Side-chain swaps in a minibinder against a putative PadR-like regulator

A glycine lies exposed on a helix of the target, where the absence of a side chain lets a partner come close to the backbone. The target is a putative PadR-like family transcriptional regulator from Actinomycetes, or possibly one domain of it, and the binder is a 93-residue miniprotein. All structures and outcomes here are computed, and none is measured.

Target sequence: MPKAMREPTFWILTALAGGTQHGYGVIQQVSHLTGGQVTLLAGTLYAALDRLAVEGLVEIDREEVVDGRTRRYYRLSSGGRAALTDETERLQRNAKTARQQLYGPSTAPAREGLNPA

Starting binder: GIEVIQGEDEARVTFDVVDEDGNIKPFVVDLVRVGEDLVYVAFTLKEDPGYTPPSVYVRSEKELEDAIEKIAKKLKIKISDEAVDKILEVYNQ

Backbone model:
């Protein structure tokens, strides 16, 4: 089983799957998508974006210089889309398993003593 | 004063700075552990409307201290000794 994706990474990739965005745009989109339950610190976001770019999961789409300041736009790479797809499938499997335990006909199998003979 | 939010792999130090015109501005330093000995540090004015903040990767307290001095000069702000000490304290936690 592949390692679980960290929650900030999952939401950053999810936000970028919806389109190219600059860094604060990603923060705003993550907050919007999660109903305010996930609010990324700016440093956390930019550290993650830099790491994800090194790993090939996001790409710098373009940079603009406005009034001597840099605005960097990010997009989801094909590798990032694949990674997000894989994590989505993992989460779906986990959710299905949890629901089966919560709502299945028998949620706690009887404990048995095994007799080796 | 100086406010600190500390998590397992990240911390935020917030304090006021004085710019070259004498105006008081809120300033944020984010420290994010990104490797065993590697910390990402971002320096943000709170009114940042989507510009990429200046940042640096540091591997030691000395590198962080040097980066703070360099960034303060670049941004033309004065960072108090108390704020510097707090940032370094947080880095060592």
């Amino acid at each position: 089983m592949p390692k679980a994706m960290r929650e900030p990474t999952f939401w950053i990739l999810t936000a970028l799957a919806g389109g190219t965005q600059h860094g604060y745009g990603v923060i705003q989109q993550v907050s919007h998508l999660t109903g305010g339950q996930v609010t990324l610190l700016a440093g956390t976001l930019y550290a993650a974006l830099d790491r994800l770019a090194v790993e090939g999961l996001v790409e710098i789409d373009r940079e603009e210089v406005v009034d001597g300041r840099t605005r960097r736009y990010y997009r989801l790479s094909s590798g990032g889309r694949a990674a997000l797809t894989d994590e989505t499938e993992r989460l779906q499997r986990n959710a299905k398993t949890a629901r089966q335990q919560l709502y299945g006909p028998s949620t706690a199998p009887a404990r048995e003593g095994l007799n080796p003979a | 004063g100086i406010e600190v939010i500390q998590g397992e792999d990240e911390a935020r130090v917030t304090f006021d700075v004085v710019d070259e015109d004498g105006n008081i501005k809120p300033f944020v330093v984010d420290l994010v552990r990104v490797g065993e000995d590697l910390v990402y540090v971002a320096f943000t004015l709170k009114e940042d409307p989507g510009y990429t903040p200046p940042s640096v990767y540091v591997r030691s307290e000395k590198e962080l201290e040097d980066a703070i001095e360099k960034i303060a000069k670049k941004l033309k702000i004065k960072i108090s000794d108390e704020a510097v000490d707090k940032i370094l304290e947080v880095y060592n936690q």

That glycine is Gly43. In the starting model, the binder's strands cover it and the nearby target residues Leu41, Thr44, Tyr46, Ala47 and Asp50, while a binder loop reaches a target strand around Arg69 and Thr70. Each mutant is made from the best design so far and compared with it. Swaps always refer to binder positions.

Mutant 1. T14V replaces a threonine on the binder's second strand that has no lasting contact with the target. The mutant scores far above the starting design, and the swap is kept. Val14 also stays off the target, although binder Thr52 now packs against target Arg72. The contacts do little to explain so large a gain. Valine suits strands well and may steady the binder's sheet.

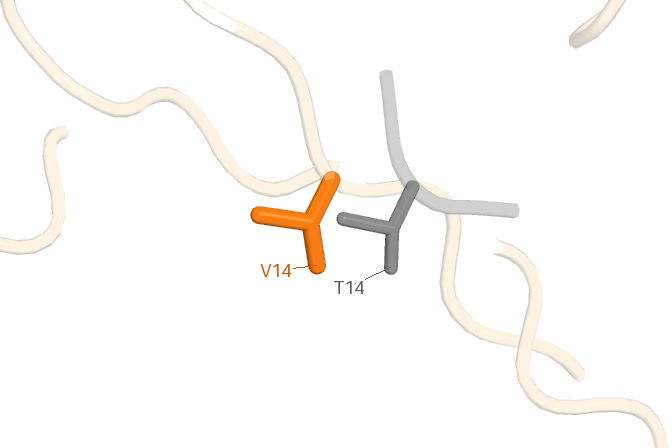
T14V, with no target residue near enough to draw; close-ups show old side chains in gray, new ones in orange and target residues in blue. The close-ups each come from a single predicted structure, whose polar contacts are dashed; the text follows the consensus of the predictions, so the two can differ.

Mutant 2. E10L/P49W/G50N changes binder Glu10, which touches target Leu41 and hydrogen-bonds to Thr44, and two loop residues: Pro49, against target Tyr24, and Gly50, whose backbone bonds to target Arg71. Predicted binding is much weaker. Leu10 packs against target Leu41, Gly43 and Thr44 but cannot make the hydrogen bond, and both new loop residues touch Tyr24. Binder Asp30 and Tyr40 each lose a contact with the helix. The lost polar bonds may outweigh the added packing, though no swap is isolated.

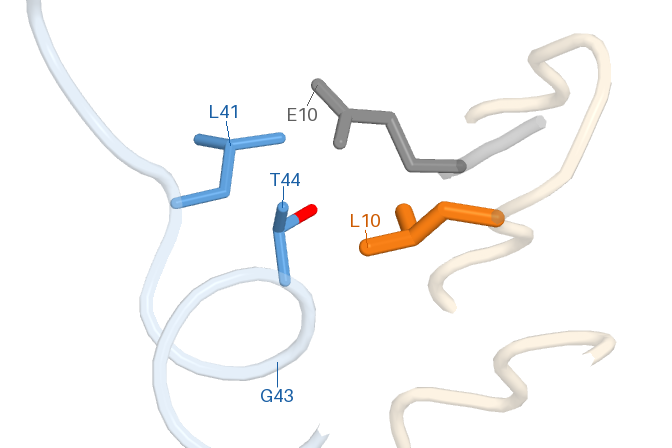
E10L beside target Leu41, Gly43 and Thr44.

Mutant 3. D30M/V32E/Y51I/T52E alters both halves of the interface. On the third strand, Asp30 bonds to the backbone of target Ala42 and Gly43, and Val32 rests on target Gly43, Thr44 and Ala47. In the loop, Tyr51 lies along target Arg69 to Arg71, and Thr52 bonds to target Thr70 and Arg72. The mutant is far inferior by the score, and the model cannot place it reliably. Removing a backbone-binding carboxylate while adding charge at a snug nonpolar contact plausibly contributes.

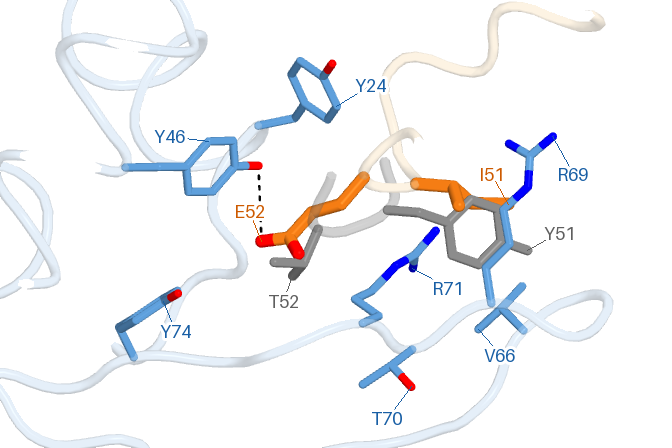
T52E and Y51I near target Tyr46, Val66, Arg69, Thr70 and Arg71.

Mutant 4. A42M lengthens a residue on the fourth strand that only grazes target Gly43. This mutant scores far below the best design so far. Met42 reaches target Ala42, Gly43 and Tyr46, but binder Asp30 loses both bonds to the target backbone, and binder Tyr40 leaves Gly43. With these neighbors, the larger side chain seems to gain its contacts at the expense of more useful ones.

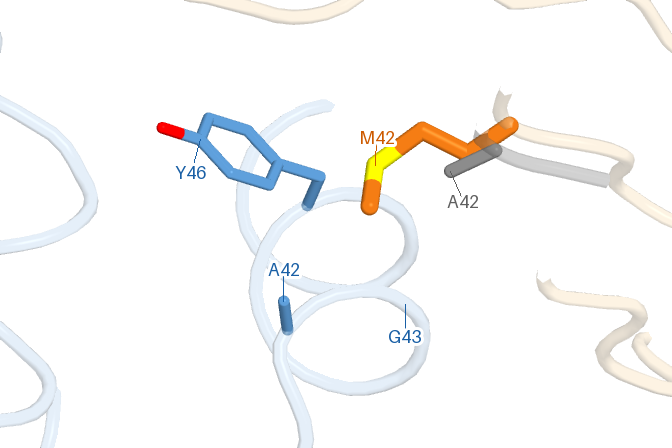
A42M with target Ala42, Gly43 and Tyr46.

Mutant 5. V32P/Y40E/Y51M replaces Val32 and Tyr40, which together cover target Gly43, Thr44, Tyr46 and Ala47, and Tyr51 on the target strand. Predicted binding is far weaker, with no dependable pose. Proline can disrupt a strand's backbone bonding, and the other swaps remove two aromatic rings, so any of the three could be responsible.

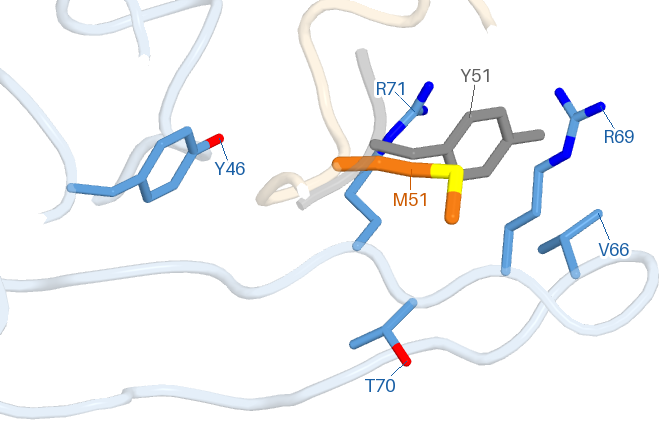
Y51M, overlaid on the earlier design's pose, near target Tyr46, Val66 and Arg69 to Arg71.

Mutant 6. D30E/Y51E/Y57E puts glutamate in place of Asp30 at the target helix, Tyr51 at the target strand, and Tyr57, which hydrogen-bonds from the fifth strand to target Asp50. By the score the result is far inferior, and its placement is uncertain. Glu57 would bring like charges together at target Asp50, and Glu30 may be too long for the backbone bonds.

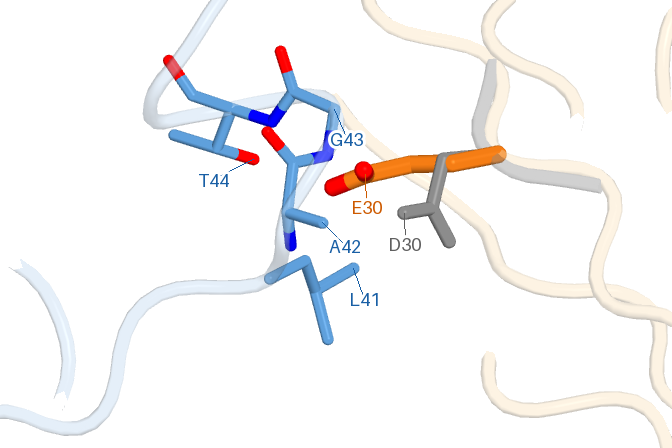
D30E, overlaid on the earlier design's pose, beside target Leu41, Ala42, Gly43 and Thr44.

Mutant 7. E10D/R12Y/Y40N/G50L changes Glu10 and Arg12, both against target Leu41, along with Tyr40 on the target helix and Gly50 at target Arg71. The mutant scores far below the best design so far. No convincing complex emerges, so new contacts cannot be assigned. Asparagine would cover much less of the helix than tyrosine does, which is one possible cause among several.

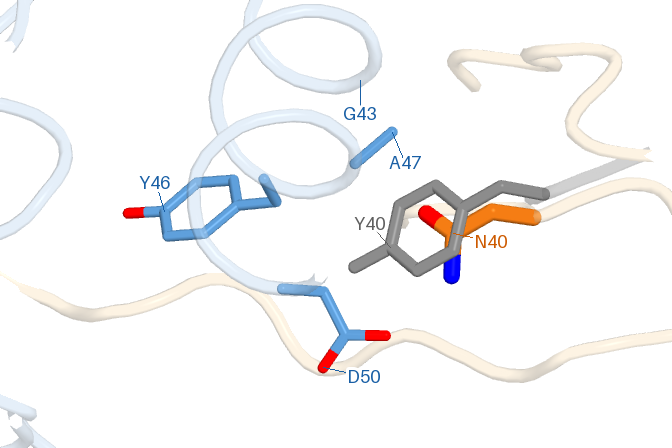
Y40N with target Gly43, Tyr46, Ala47 and Asp50.

Mutant 8. E10I/R12L/D30E/Y51I replaces the binder's two contacts with target Leu41, its aspartate at the helix backbone, and its tyrosine along target Arg69 to Arg71. Predicted binding is much weaker, and the model finds no settled arrangement. Nonpolar residues might seem a natural match for a leucine, but Ile10 cannot bond to target Thr44, and the other swaps disturb further contacts.

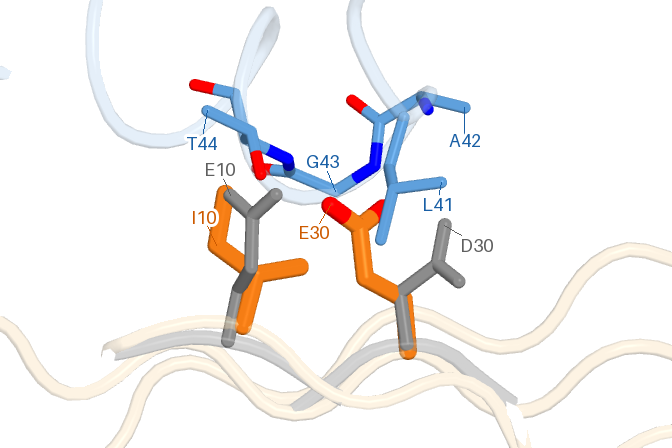
D30E and E10I, overlaid on the earlier design's pose, near target Leu41 to Thr44.

Mutant 9. Q6I/E10D/A42M/P49E changes Gln6, on the first strand and without steady target contact, Glu10 at target Leu41 and Thr44, Ala42 near target Gly43, and Pro49 at target Tyr24. The mutant is superior by the score, and all four swaps carry forward. Ile6 stays off the target, while Asp10 and Glu49 keep their predecessors' contacts. Met42 packs as in mutant 4, but binder Asp30 now retains its bond to target Gly43, losing only that to Ala42. Binder Tyr51 gains target Val66, and binder Thr52 leaves target Tyr46. Since A42M alone scores much lower, the accompanying swaps apparently accommodate or offset it; which of them does so is unresolved.

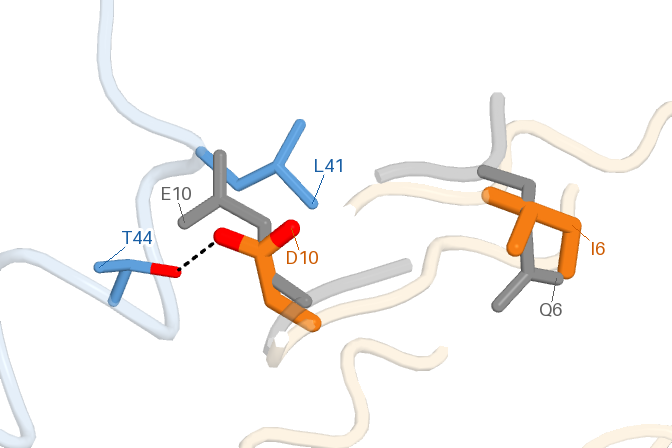
E10D and Q6I, with target Leu41 and Thr44.

Mutant 10. R12L replaces the second-strand arginine that packs against target Leu41. Predicted binding becomes far weaker. Leu12 hardly reaches Leu41, and although binder Thr52 gains packing on target Thr70, binder Val32, Tyr40 and Tyr51 each lose a contact. Arginine's long side chain probably spans a gap that leucine cannot, helping to seat the whole sheet.

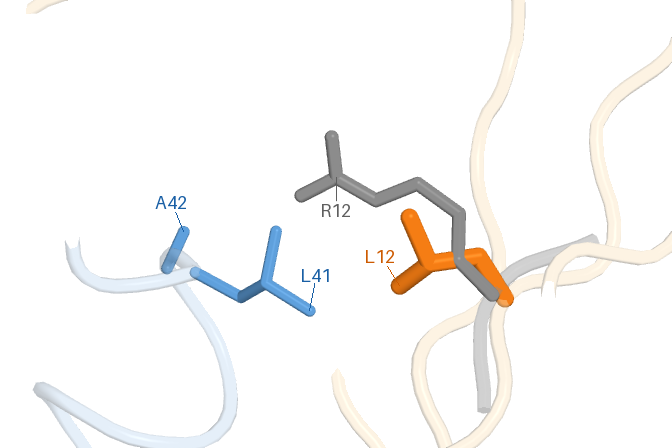
R12L with target Leu41 and Ala42.

Mutant 11. A11E changes a second-strand alanine that just brushes target Leu41. It scores below the best design so far. Glu11 finds no steady partner, binder Asp10 and Arg12 both come off Leu41, and binder Asp30 loses its bond to target Gly43. The larger, charged residue may shift the strand and so dislodge its neighbors.

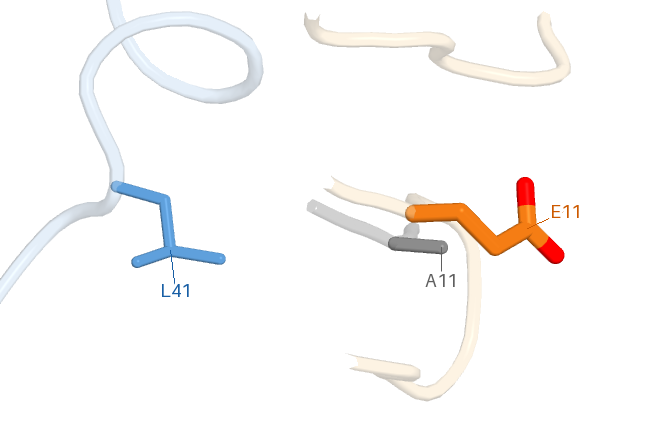
A11E near target Leu41.

Mutant 12. D30N/D48E/G50I/Y51E alters Asp30 at target Gly43 and three loop residues: Asp48, salt-bridged to target Arg69; Gly50, bonded to target Arg71; and Tyr51, against target Val66 and Arg69 to Arg71. The mutant is far inferior by the score and has no trustworthy pose. Extra negative charge near the arginines apparently cannot make up for the combined changes in shape and bonding.

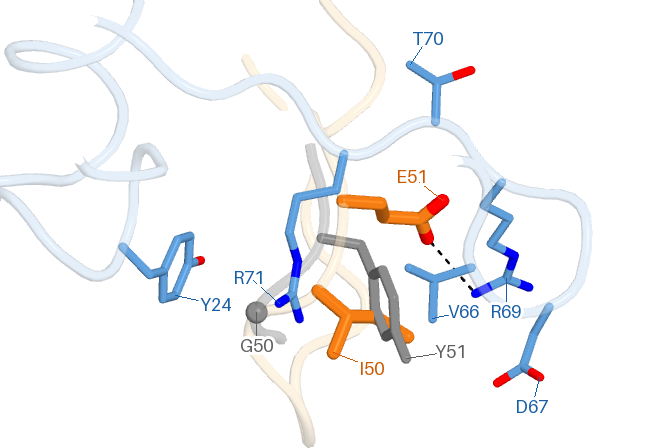
Y51E and G50I near target Tyr24, Val66 and Arg69 to Arg71.

Mutant 13. D10S/V32I/M42L/D48K changes Asp10 at target Leu41 and Thr44, Val32 and Met42 on the target helix, and Asp48 at target Arg69. Predicted binding is much weaker. Leu42 keeps the methionine's contacts and Ile32 holds only target Gly43, while Ser10 and Lys48 have no stable partners. Binder Arg12 leaves target Leu41 and binder Tyr40 leaves Gly43, though binder Tyr57 gains some packing. Losing both acidic contacts is a likely cost, especially as lysine shares the charge of Arg69.

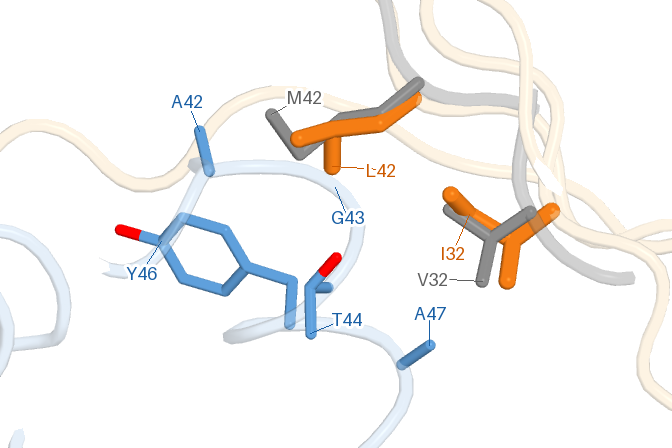
M42L and V32I against target Ala42, Gly43, Thr44, Tyr46 and Ala47.

Mutant 14. D10E/E49P/Y51R/T52P restores the original residues facing target Thr44 and Tyr24, and replaces Tyr51 and Thr52, which hold the target strand. The mutant scores far below the best design so far, and its position on the target is unclear. Both restored residues occur in a well-placed earlier design, so suspicion falls on the other two. Arg51 would face target arginines, and Pro52 lacks a backbone NH for strand pairing.

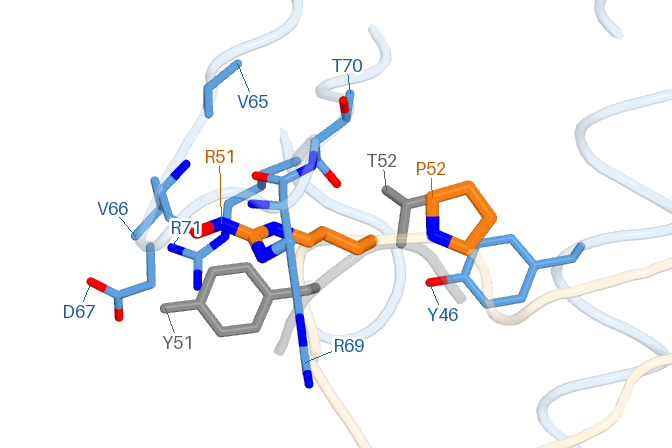
Y51R and T52P near target Tyr46, Val66 and Arg69 to Arg71.

Mutant 15. E20D/L45F/G50D changes Glu20 in a loop and Leu45 on the fourth strand, neither in steady contact with the target, and Gly50, whose backbone bonds to target Arg71. Predicted binding is stronger, and all three swaps are kept. Asp20 and Phe45 remain off the target. The binder's new Asp50 keeps the backbone bond and adds a salt bridge to Arg71, while binder Met42 leaves target Tyr46 and binder Tyr51 leaves target Val66. The salt bridge is the most visible explanation, but the other swaps could contribute through the fold.

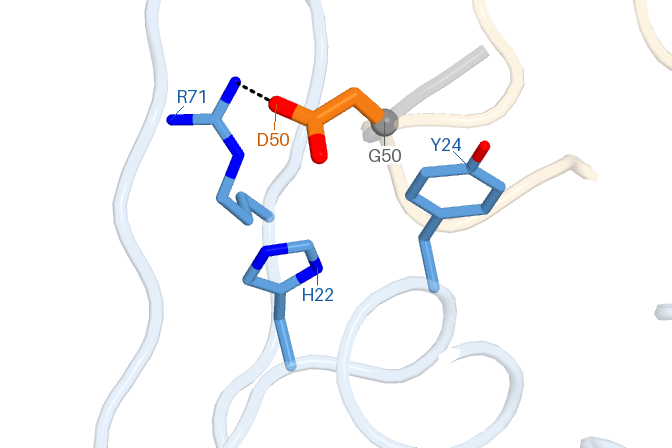
G50D with target His22, Tyr24 and Arg71.

Mutant 16. Y57F removes the hydroxyl that bonds to the target's Asp50. The mutant is inferior by the score. Phe57 still packs against that aspartate but cannot donate a hydrogen bond. As this is the only swap, the hydroxyl itself appears to be useful.

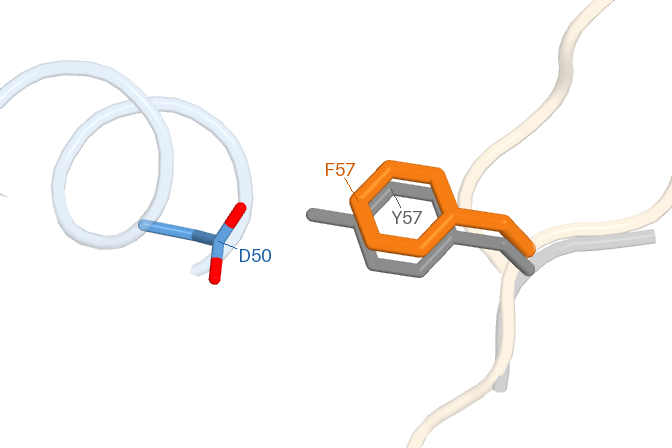
Y57F beside target Asp50.

Mutant 17. D48E/D50Y/Y57I replaces the binder aspartates paired with target Arg69 and Arg71, and the tyrosine bonded to target Asp50. It scores far below the best design so far. Glu48 turns to target Tyr24, Tyr50 keeps the backbone bond and packs on Arg71, and Ile57 has no steady contact. Binder Met42 and Thr52 gain target Tyr46, but binder Tyr51 loses target Thr70 and Arg71, and binder Tyr40 loses target Gly43. The new contacts seem a poor exchange for two salt bridges and a hydrogen bond.

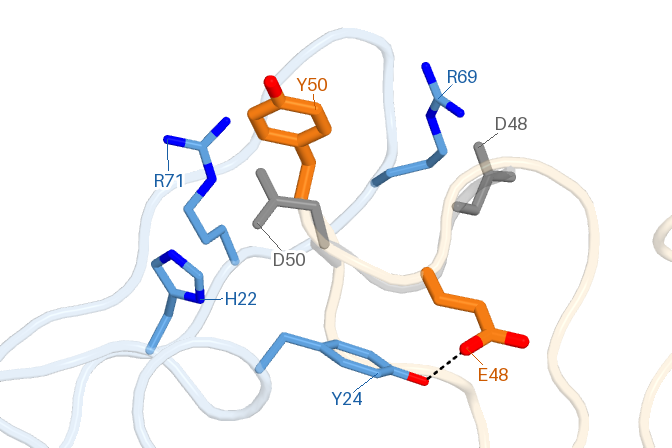
D50Y and D48E with target His22, Tyr24, Arg69 and Arg71.

The best design overall is mutant 15, which carries Q6I/E10D/T14V/E20D/A42M/L45F/P49E/G50D. It scores far above the starting design, and its interface is predicted with confidence.

Final binder: GIEVIIGEDDARVVFDVVDDDGNIKPFVVDLVRVGEDLVYVMFTFKEDEDYTPPSVYVRSEKELEDAIEKIAKKLKIKISDEAVDKILEVYNQ

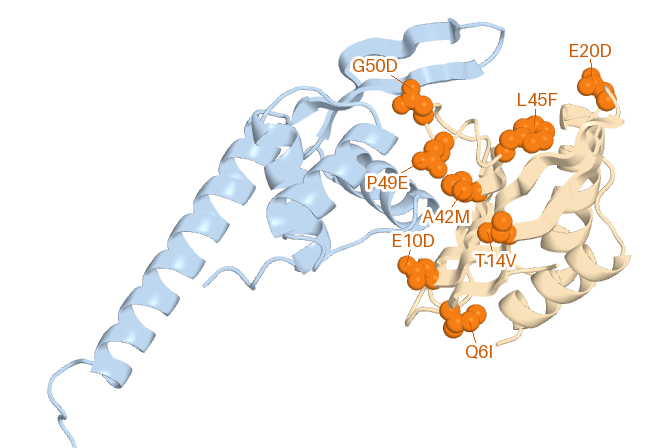
The final complex, with the target in pale blue, the binder in pale orange, and side chains that differ from the start as orange spheres.

At the target helix, the predictions favor a close fit around Gly43. Binder Asp30 bonds to the exposed backbone, compact Val32 and aromatic Tyr40 cover the surface, and Met42 fits only in some contexts. Binder position 10 suits an acid that bonds to target Thr44, position 12 a long arginine against target Leu41, and position 57 a tyrosine whose hydroxyl reaches target Asp50. Away from the interface, valine is strongly preferred to threonine at binder position 14.

At the target strand, the predictions favor an acidic binder loop, with Asp48 pairing with target Arg69, Asp50 with target Arg71, and Glu49 bonding to target Tyr24. Binder Tyr51 lies along the strand, Thr52 pairs with the backbone of target Thr70, and Pro53 rests on target Tyr46. Every mutant replacing Tyr51 loses a reliable pose, although that swap is never tested alone, and most preferences here likewise rest on grouped swaps. The predictions weigh against leucine at binder position 12, glutamate at 11, positive charge facing the target's arginines, and added packing that costs existing hydrogen bonds or salt bridges.